# Designing an antibody against the sulfur carrier protein ThiS

How does an antibody grip a surface that is part greasy, part charged and part bare backbone? The bacterial sulfur carrier protein ThiS poses this problem: hydrophobic side chains lie among acidic and basic ones, beside a glycine tail with no side chains to hold. The structures here are models, so every effect on binding is a prediction rather than a measurement.

Target sequence: MKVRINGREEIIDEEMTILSLLNSKGINPSMVVVEYNYEIPDKEKWDSILINGGDNIEIIKFIGGG

Starting antibody Fv: VH: QVQLVQSGAEVKKPGASVKLSCKASGYMPRFYAFHWVRQAPGQSLEWLGWIFVFLDVTQYSQKFQDRVTITRDTSARTSYMELSSLRSGDTAVYFCARKGFDGARSYDEYWGKGTLVTVSS VL: DIQMTQSPDSLAVSLGERATINCKSSQSLYDDFLEENYLAWYQQKPGQPPKVLIYWGSTRASGVPDRFSASGSGTDFTLTISSLQAADVAVYYCHQSFEVPLTFGQGTKVEIK

This is the structural model for those sequences.
């Protein structure tokens, strides 16, 4: 399915959650903020939110820009 | 206009503690962190730690882990840094910096003017 | 810890000439997911805090003149001042935010020849 991640279109596997997406990219879940369709879900919900085609996802690594 | 206002200079004796403040004013991004960095006279910059305000997450340099505490008061847009068990080697200018993010590709950064902490007998 | 090594330690350049500062990190600063180098360049004048010039390896911060540019990736980075002005006399630091503890280079002092 096609989704937008950090402003880029990507094709990801079906039946992925927010948490499984982070894991698939090797991203430490404790190091990021996730904005899912312009809302910021609590971390407890990341493994229960299924990603749909056309979704918009922002993954923000908050340690700094350089 | 974004500004970071730091508390005034401190003179301390060895073994004492110091608690410094840093208040941000002006535009605040959706996500931001306070970083604390010091600079001894004639030396490079040394990172002490940070607090990510949105999640209340702190991390410290391992060198300072046992002596530093970084906290925040979000309603006052203020971070505090406390350094305990002071020694003469802790004499430095202590800076705060605010790193901010409005999205994955948005970034801004502002520094306070620094606070001189002098540790002497 | 990631060590940051700058060269040279000091640099004297004539007004209007090019100044080049190199920075080497002990490990790669490139994040494969974000496709960015977690490397910044700072300018610091006496009695002042550092001022960010460049972040994410090569992105110029707002209000920074375009005579400042930066390049490099992974472990090797360069800051260039294309035409040195009197206002550019300062100490310059590279800085990594790839992993904790965040670290700085030892600094490069830039002077007018």
């Amino acid at each position: 399915m096609k989704v937008r991640i950090n402003g880029r279109e990507e094709i990801i596997d079906e039946e992925m959650t927010i948490l499984s997406l982070l894991n698939s990219k090797g991203i430490n879940p404790s190091m990021v903020v996730v904005e899912y369709n312009y809302e910021i879900p609590d971390k407890e919900k990341w493994d229960s939110i299924l990603i749909n085609g056309g979704d918009n996802i922002e993954i923000i690594k908050f340690i700094g820009g350089g | 206009q974004v500004q970071l206002v730091q508390s005034g200079a401190e003179v301390k004796k060895p073994g004492a503690s110091v608690k410094l403040s840093c208040k941000a004013s002006g535009y605040m991004p959706r996500f931001y962190a306070f970083h604390w960095v010091r600079q001894a006279p004639g030396q490079s910059l040394e990172w002490l730690g940070w607090i990510f305000v949105f999640l209340d997450v702190t991390q410290y340099s391992q060198k300072f882990q046992d002596r530093v505490t970084i906290t925040r008061d979000t309603s006052a847009r203020t971070s505090y840094m406390e350094l305990s068990s002071l020694r003469s080697g802790d004499t430095a200018v202590y800076f705060c910096a605010r790193k901010g993010f409005d999205g994955a590709r948005s970034y801004d950064e502002y520094w306070g003017k620094g606070t001189l902490v002098t540790v002497s007998s | 810890d990631i060590q940051m090594t700058q060269s040279p330690d000091s640099l004297a350049v004539s007004l209007g000439e090019r100044a080049t500062i190199n920075c080497k990190s002990s490990q790669s600063l490139y994040d494969d997911f974000l496709e960015e180098n977690y490397l910044a360049w700072y300018q610091q004048k006496p009695g002042q805090p550092p001022k960010v010039l460049i972040y994410w390896g090569s992105t110029r911060a707002s209000g920074v003149p375009d005579r400042f540019s930066a390049s490099g990736s992974g472990t090797d980075f360069t800051l260039t001042i294309s035409s040195l002005q009197a206002a550019d006399v300062a100490v310059y630091y590279c800085h990594q935010s790839f992993e904790v503890p965040l670290t700085f280079g030892q600094g490069t002092k830039v002077e007018i020849k």

Residues are numbered sequentially along each chain, with no antibody numbering scheme. Heavy and light denote the antibody's chains. Each mutant is compared with the parent sequence, the best design up to that point.

## 1. Light S97K

Light S97, in CDR-L3, rests against target G66 and hydrogen-bonds to its backbone. What happens with a long, charged lysine here?

Result: The mutant is predicted to bind more weakly. K97 only grazes target G64 and G65, the G66 bonds disappear and the pose shifts. A flexible, charged side chain probably suits the uncharged glycines poorly.

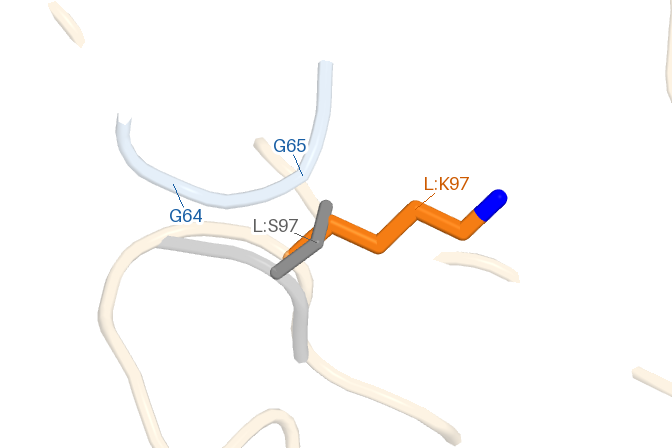
Light S97K near target G64 and G65, with the old binder overlaid on the new pose; close-ups show old side chains gray, new ones orange and target residues blue. In every panel, a dashed line is a polar contact in that particular model; some don't hold up in repeat predictions, and the text doesn't count them.

## 2. Heavy F31E + F54M

Heavy F31 in CDR-H1 covers target V33, I40 and I60, while heavy F54 in CDR-H2 shares V33 and I40. Can glutamate and methionine stand in for the rings?

Result: Predicted affinity decreases. E31 still touches I40 but sits near the like charge of target E35, and M54 finds no stable contact. Repulsion and lost hydrophobic cover may both contribute.

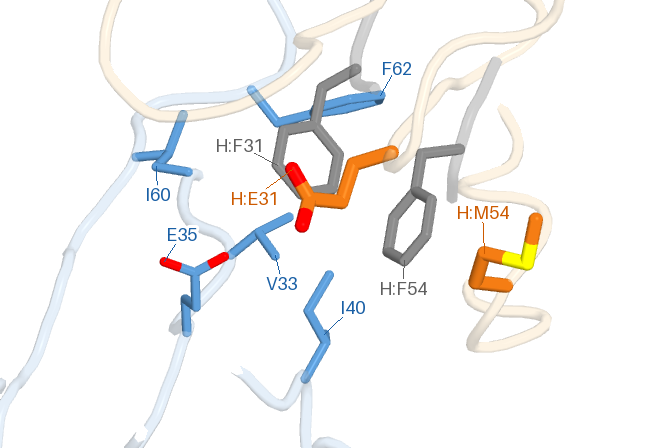
Heavy F31E + F54M with target V33, E35, I40, I60 and F62.

## 3. Heavy F52Y + Y107Q

Heavy F52 in CDR-H2 lies against target V33 and F62, and heavy Y107 in CDR-H3 against G64 and G65. What if both become more polar?

Result: The pair is predicted to destabilize the complex severely. The mutant cannot be placed reliably, so neither substitution can be singled out.

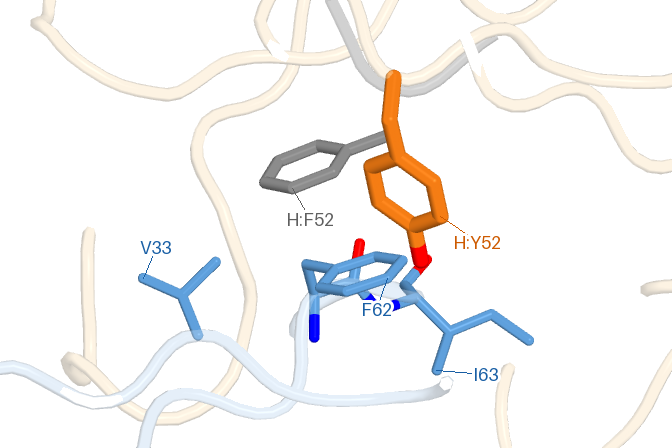
Heavy F52Y, overlaid on the earlier pose, with target V33, F62 and I63.

## 4. Heavy F101L + light F33Y

Heavy F101 in CDR-H3 touches target I60, F62 and G64. Light F33 in CDR-L1 nestles among target I5, K25, I27 and I59. How do a smaller side chain and an added hydroxyl fare?

Result: Binding is predicted to be weaker. L101 retains only F62, and Y33 only K25 and I27. Reduced hydrophobic packing at either position could be responsible.

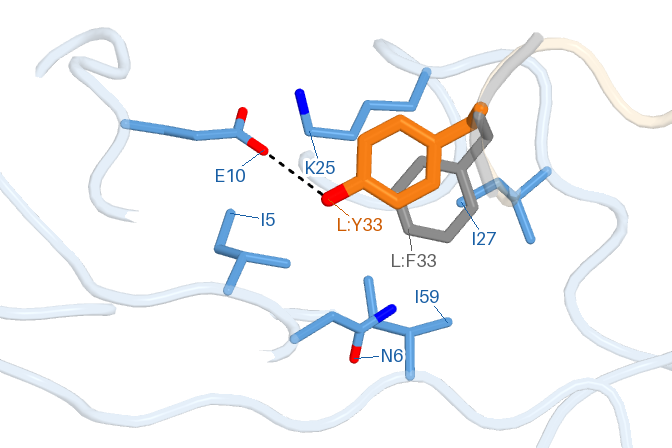
Light F33Y with target I5, N6, E10, K25, I27 and I59.

## 5. Heavy Y107T

Can a small threonine do the work of heavy Y107 against target G64 and G65?

Result: Predicted affinity decreases, and no dependable pose emerges. Threonine may be too short to reach the tail, though there are no contacts to confirm this.

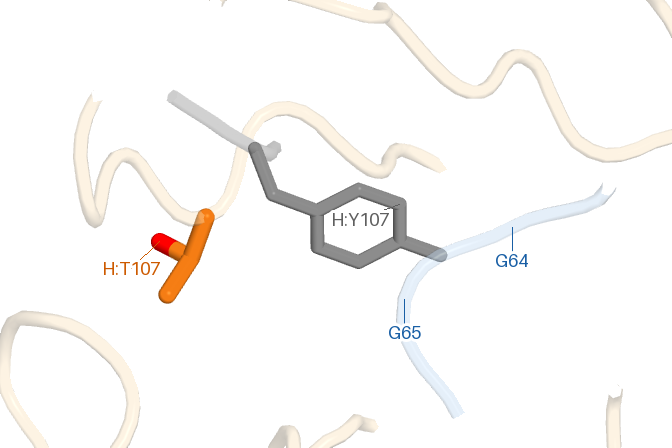
Heavy Y107T, overlaid on the earlier pose, with target G64 and G65.

## 6. Heavy Y107F

What if heavy Y107 keeps the ring that meets target G64 and G65, and sheds only its hydroxyl?

Result: This mutant is predicted to bind more weakly. F107 touches both glycines, but the pose shifts and heavy A104 loses its backbone hydrogen bond to target E58. The ring alone seems insufficient; the hydroxyl may help position the loop.

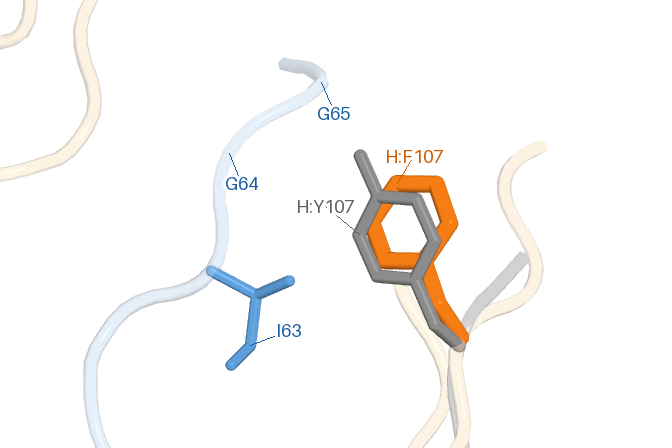
Heavy Y107F with target I63, G64 and G65.

## 7. Light S97H

Light S97 still holds target G66 through backbone hydrogen bonds. How does histidine compare?

Result: Predicted affinity increases, and S97H joins the parent sequence. H97 bonds backbone to backbone with G64 instead, while heavy F52 and L55 pick up target M31. A compact, largely neutral ring may accommodate the tail better than either serine or lysine.

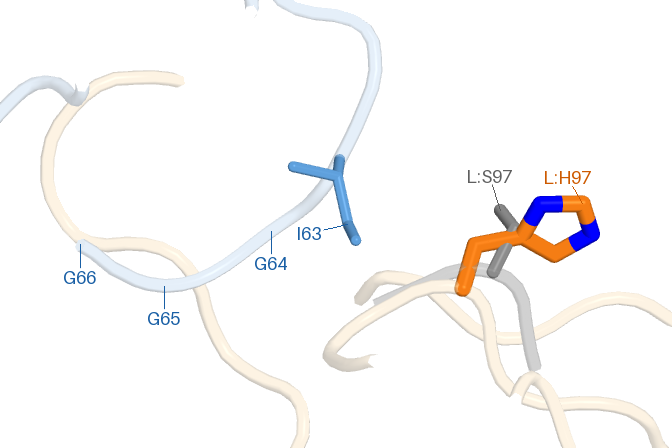
Light S97H with target I63, G64, G65 and G66.

## 8. Heavy R30L + light D31N

Heavy R30 in CDR-H1 forms a salt bridge with target E35. Light D31 in CDR-L1 forms one with target K61 and hydrogen-bonds to the G65 backbone. What follows when both charges go?

Result: The mutant is predicted to bind far more weakly and has no trustworthy pose. Losing the ion pairs is a plausible cause, but their separate importance is unknown.

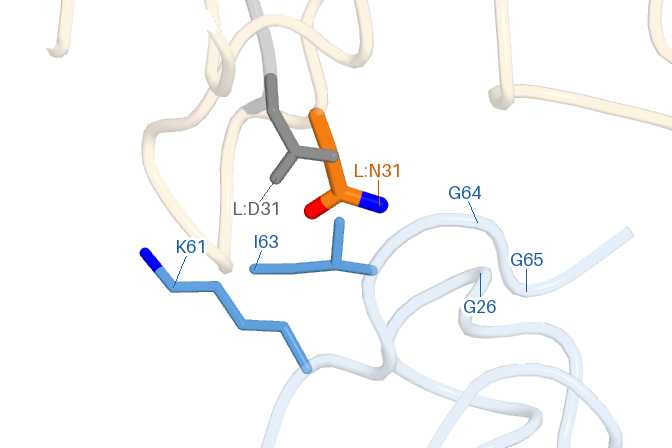
Light D31N with target G26, K61, I63, G64 and G65.

## 9. Light F33W

Light F33 sits among target I5, K25, I27 and I59. Does a larger ring suit this spot?

Result: The substitution is predicted to destabilize the complex. W33 keeps K25, I27 and I59 and adds N6 and K61, but loses I5. Like tyrosine, it may fit this hydrophobic spot less snugly than phenylalanine.

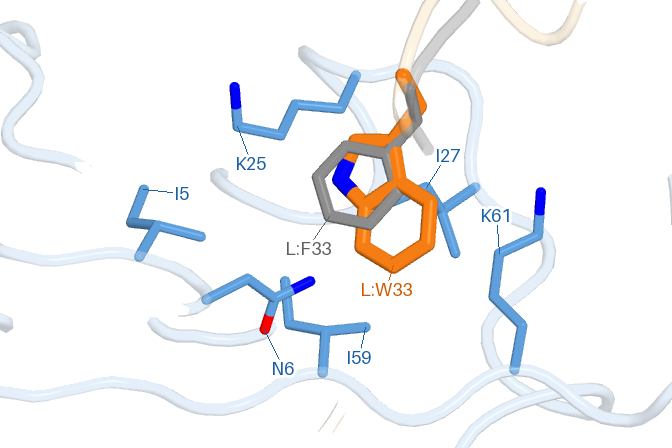
Light F33W with target I5, N6, K25, I27, I59 and K61.

## 10. Heavy F54P + light V100N

Heavy F54 covers target V33 and I40, while light V100 in CDR-L3 just brushes target I63. What do proline and asparagine make of these positions?

Result: Predicted affinity decreases sharply. P54 keeps only I40, and N100 remains marginal. The pose shifts, and heavy F31 loses V33, I60 and F62. Proline may distort its loop, although it is not tested alone.

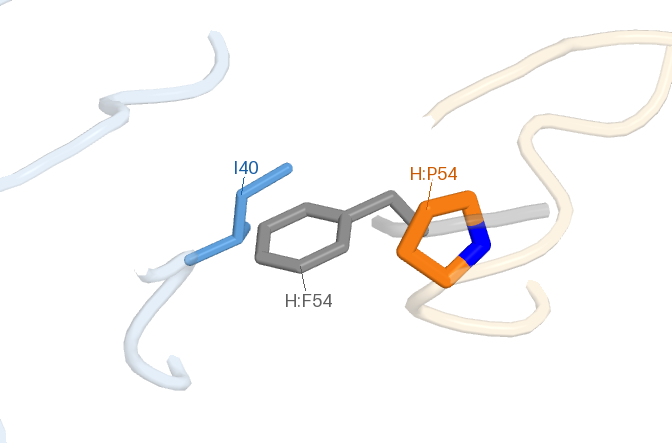
Heavy F54P near target I40, with the old binder overlaid on the new pose.

## 11. Light F98G

Light F98 in CDR-L3 lies against target G64 and G65. What happens without its side chain?

Result: Much weaker binding is predicted. G98 scarcely meets I63 and G64, and light D31 loses its hydrogen bond to G65. The ring probably gives the glycine backbone a flat surface to rest on.

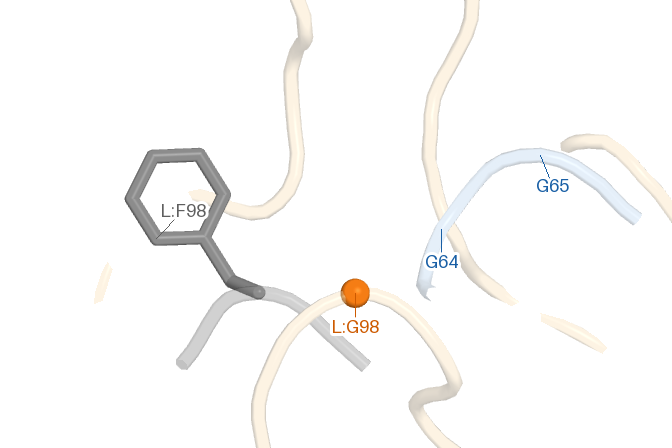
Light F98G with target G64 and G65.

## 12. Heavy A104G

Heavy A104 in CDR-H3 touches target E58 and hydrogen-bonds to it through its own backbone. Does the methyl group matter?

Result: Predicted affinity decreases. G104 has no lasting target contact, and light H97 loses its bond to G64. Glycine could make the same backbone bond as alanine, so added flexibility is a likely explanation.

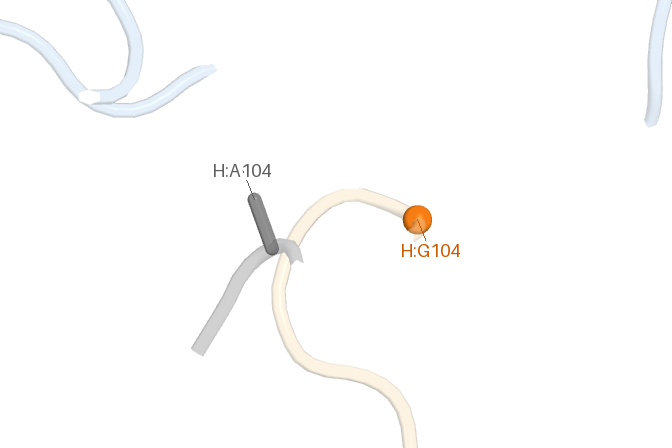
Heavy A104G, with the old binder overlaid on the new pose and no target residue near enough to draw.

## 13. Light L34E

Light L34 in CDR-L1 makes only glancing contact with target N6. How does an acidic side chain behave here?

Result: The mutant is predicted to bind more tightly and becomes the parent sequence. E34 hydrogen-bonds to N6 and makes a backbone hydrogen bond with target R8. This polar edge seems to offer glutamate partners that leucine cannot use.

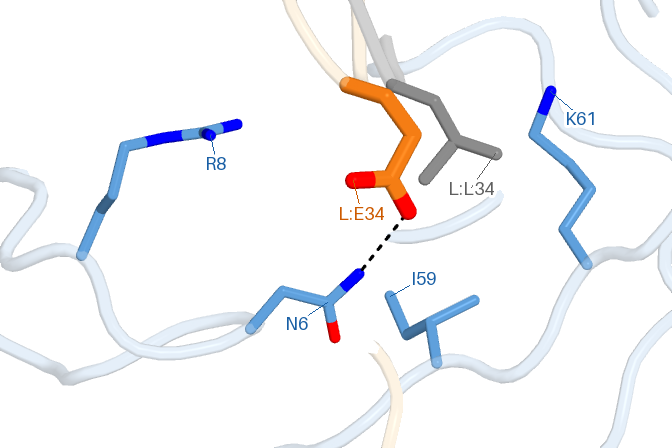
Light L34E with target N6, R8, I59 and K61.

## 14. Heavy G103R

Heavy G103 in CDR-H3 lies at the fringe of target E58 and I60. What does arginine do in its place?

Result: The substitution is predicted to destabilize the complex strongly. R103 only skims target E35, Y38 and E58, forming no salt bridge, and heavy F54 loses V33. In this setting, the arginine apparently adds bulk without finding a partner.

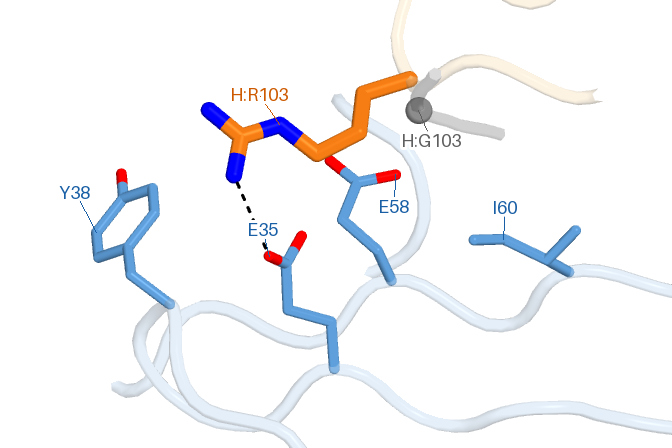
Heavy G103R with target E35, Y38, E58 and I60.

## 15. Heavy G100M

Heavy G100 in CDR-H3 just reaches target F62. How does a hydrophobic methionine fare beside that ring?

Result: Predicted affinity decreases steeply, with no credible pose to inspect. The loop may need glycine's small size or backbone freedom.

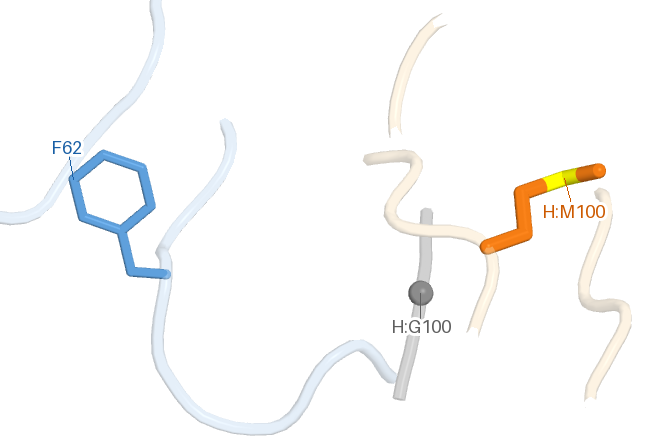
Heavy G100M with target F62.

## 16. Heavy G103R + light Y38W

Heavy G103 borders target E58 and I60, and light Y38 in CDR-L1 rests on target I63 and G64. What happens when both grow?

Result: The pair is predicted to stabilize the complex, and both substitutions enter the parent sequence. W38 spans target K61 through G64. R103 now forms a salt bridge with E58, hydrogen-bonds to the side chain and backbone of N6, and lies along I60.

Only W38 separates this mutant from mutant 14, so it may seat the target where arginine can find partners. Without testing Y38W alone, the arginine's own contribution remains uncertain.

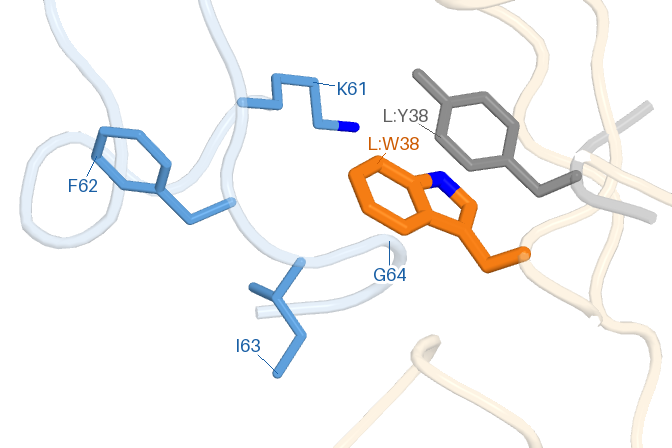
Light Y38W with target K61, F62, I63 and G64.

## 17. Light D31E

Light D31 pairs with target K61. What changes if the same charge sits on a longer side chain?

Result: The mutant is predicted to bind far more weakly. E31 keeps the salt bridge and touches G64, but light F33 loses I5 and heavy R103 loses I60. The extra length may disturb nearby packing, though the contacts hardly explain so large an effect.

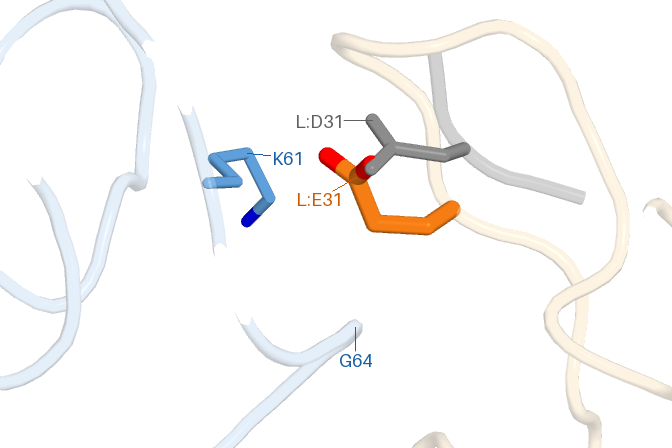
Light D31E with target K61 and G64.

## The resulting design

The best design is mutant 16, carrying heavy G103R and light L34E + Y38W + S97H. It is predicted to bind far more tightly than the start, with a confidently modeled interface.

Final sequence: VH: QVQLVQSGAEVKKPGASVKLSCKASGYMPRFYAFHWVRQAPGQSLEWLGWIFVFLDVTQYSQKFQDRVTITRDTSARTSYMELSSLRSGDTAVYFCARKGFDRARSYDEYWGKGTLVTVSS VL: DIQMTQSPDSLAVSLGERATINCKSSQSLYDDFEEENWLAWYQQKPGQPPKVLIYWGSTRASGVPDRFSASGSGTDFTLTISSLQAADVAVYYCHQHFEVPLTFGQGTKVEIK

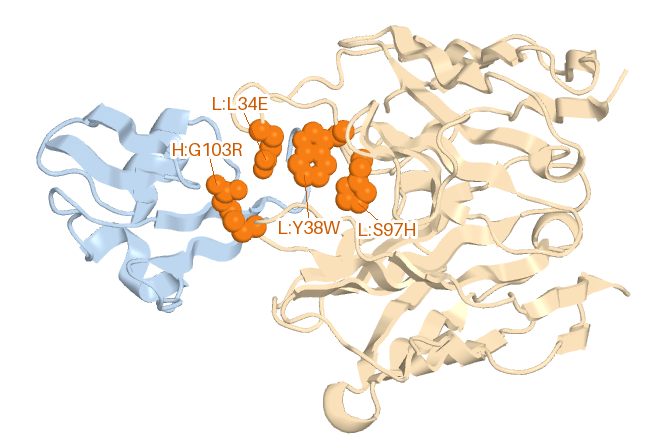
The final complex, with the target pale blue, the binder pale orange and side chains that differ from the start as orange spheres.

## What this target wants from a binder

The predictions favor hydrophobic cover, mostly aromatic. Heavy F31, W50, F52, F54, L55 and F101 spread over target M31, V33, I40, I60, F62 and I63, while light F33 fits the separate patch around I5, I27 and I59. Along the tail, they favor rings and backbone hydrogen bonds, supplied by light W38, H97 and F98.

Charges need precise placement: light D31 against target K61, light E35 against target R8, and heavy R103 against target E58, the last favored only alongside light W38. Glutamate is preferred to leucine at light 34, although in the final model it rests against K61 without its earlier hydrogen bonds.

The models argue against stripping rings from the interface, enlarging light F33, lengthening light D31 or placing lysine at light 97. They also favor keeping heavy G100, A104 and Y107, which may shape CDR-H3 even without steady target contacts in the final model.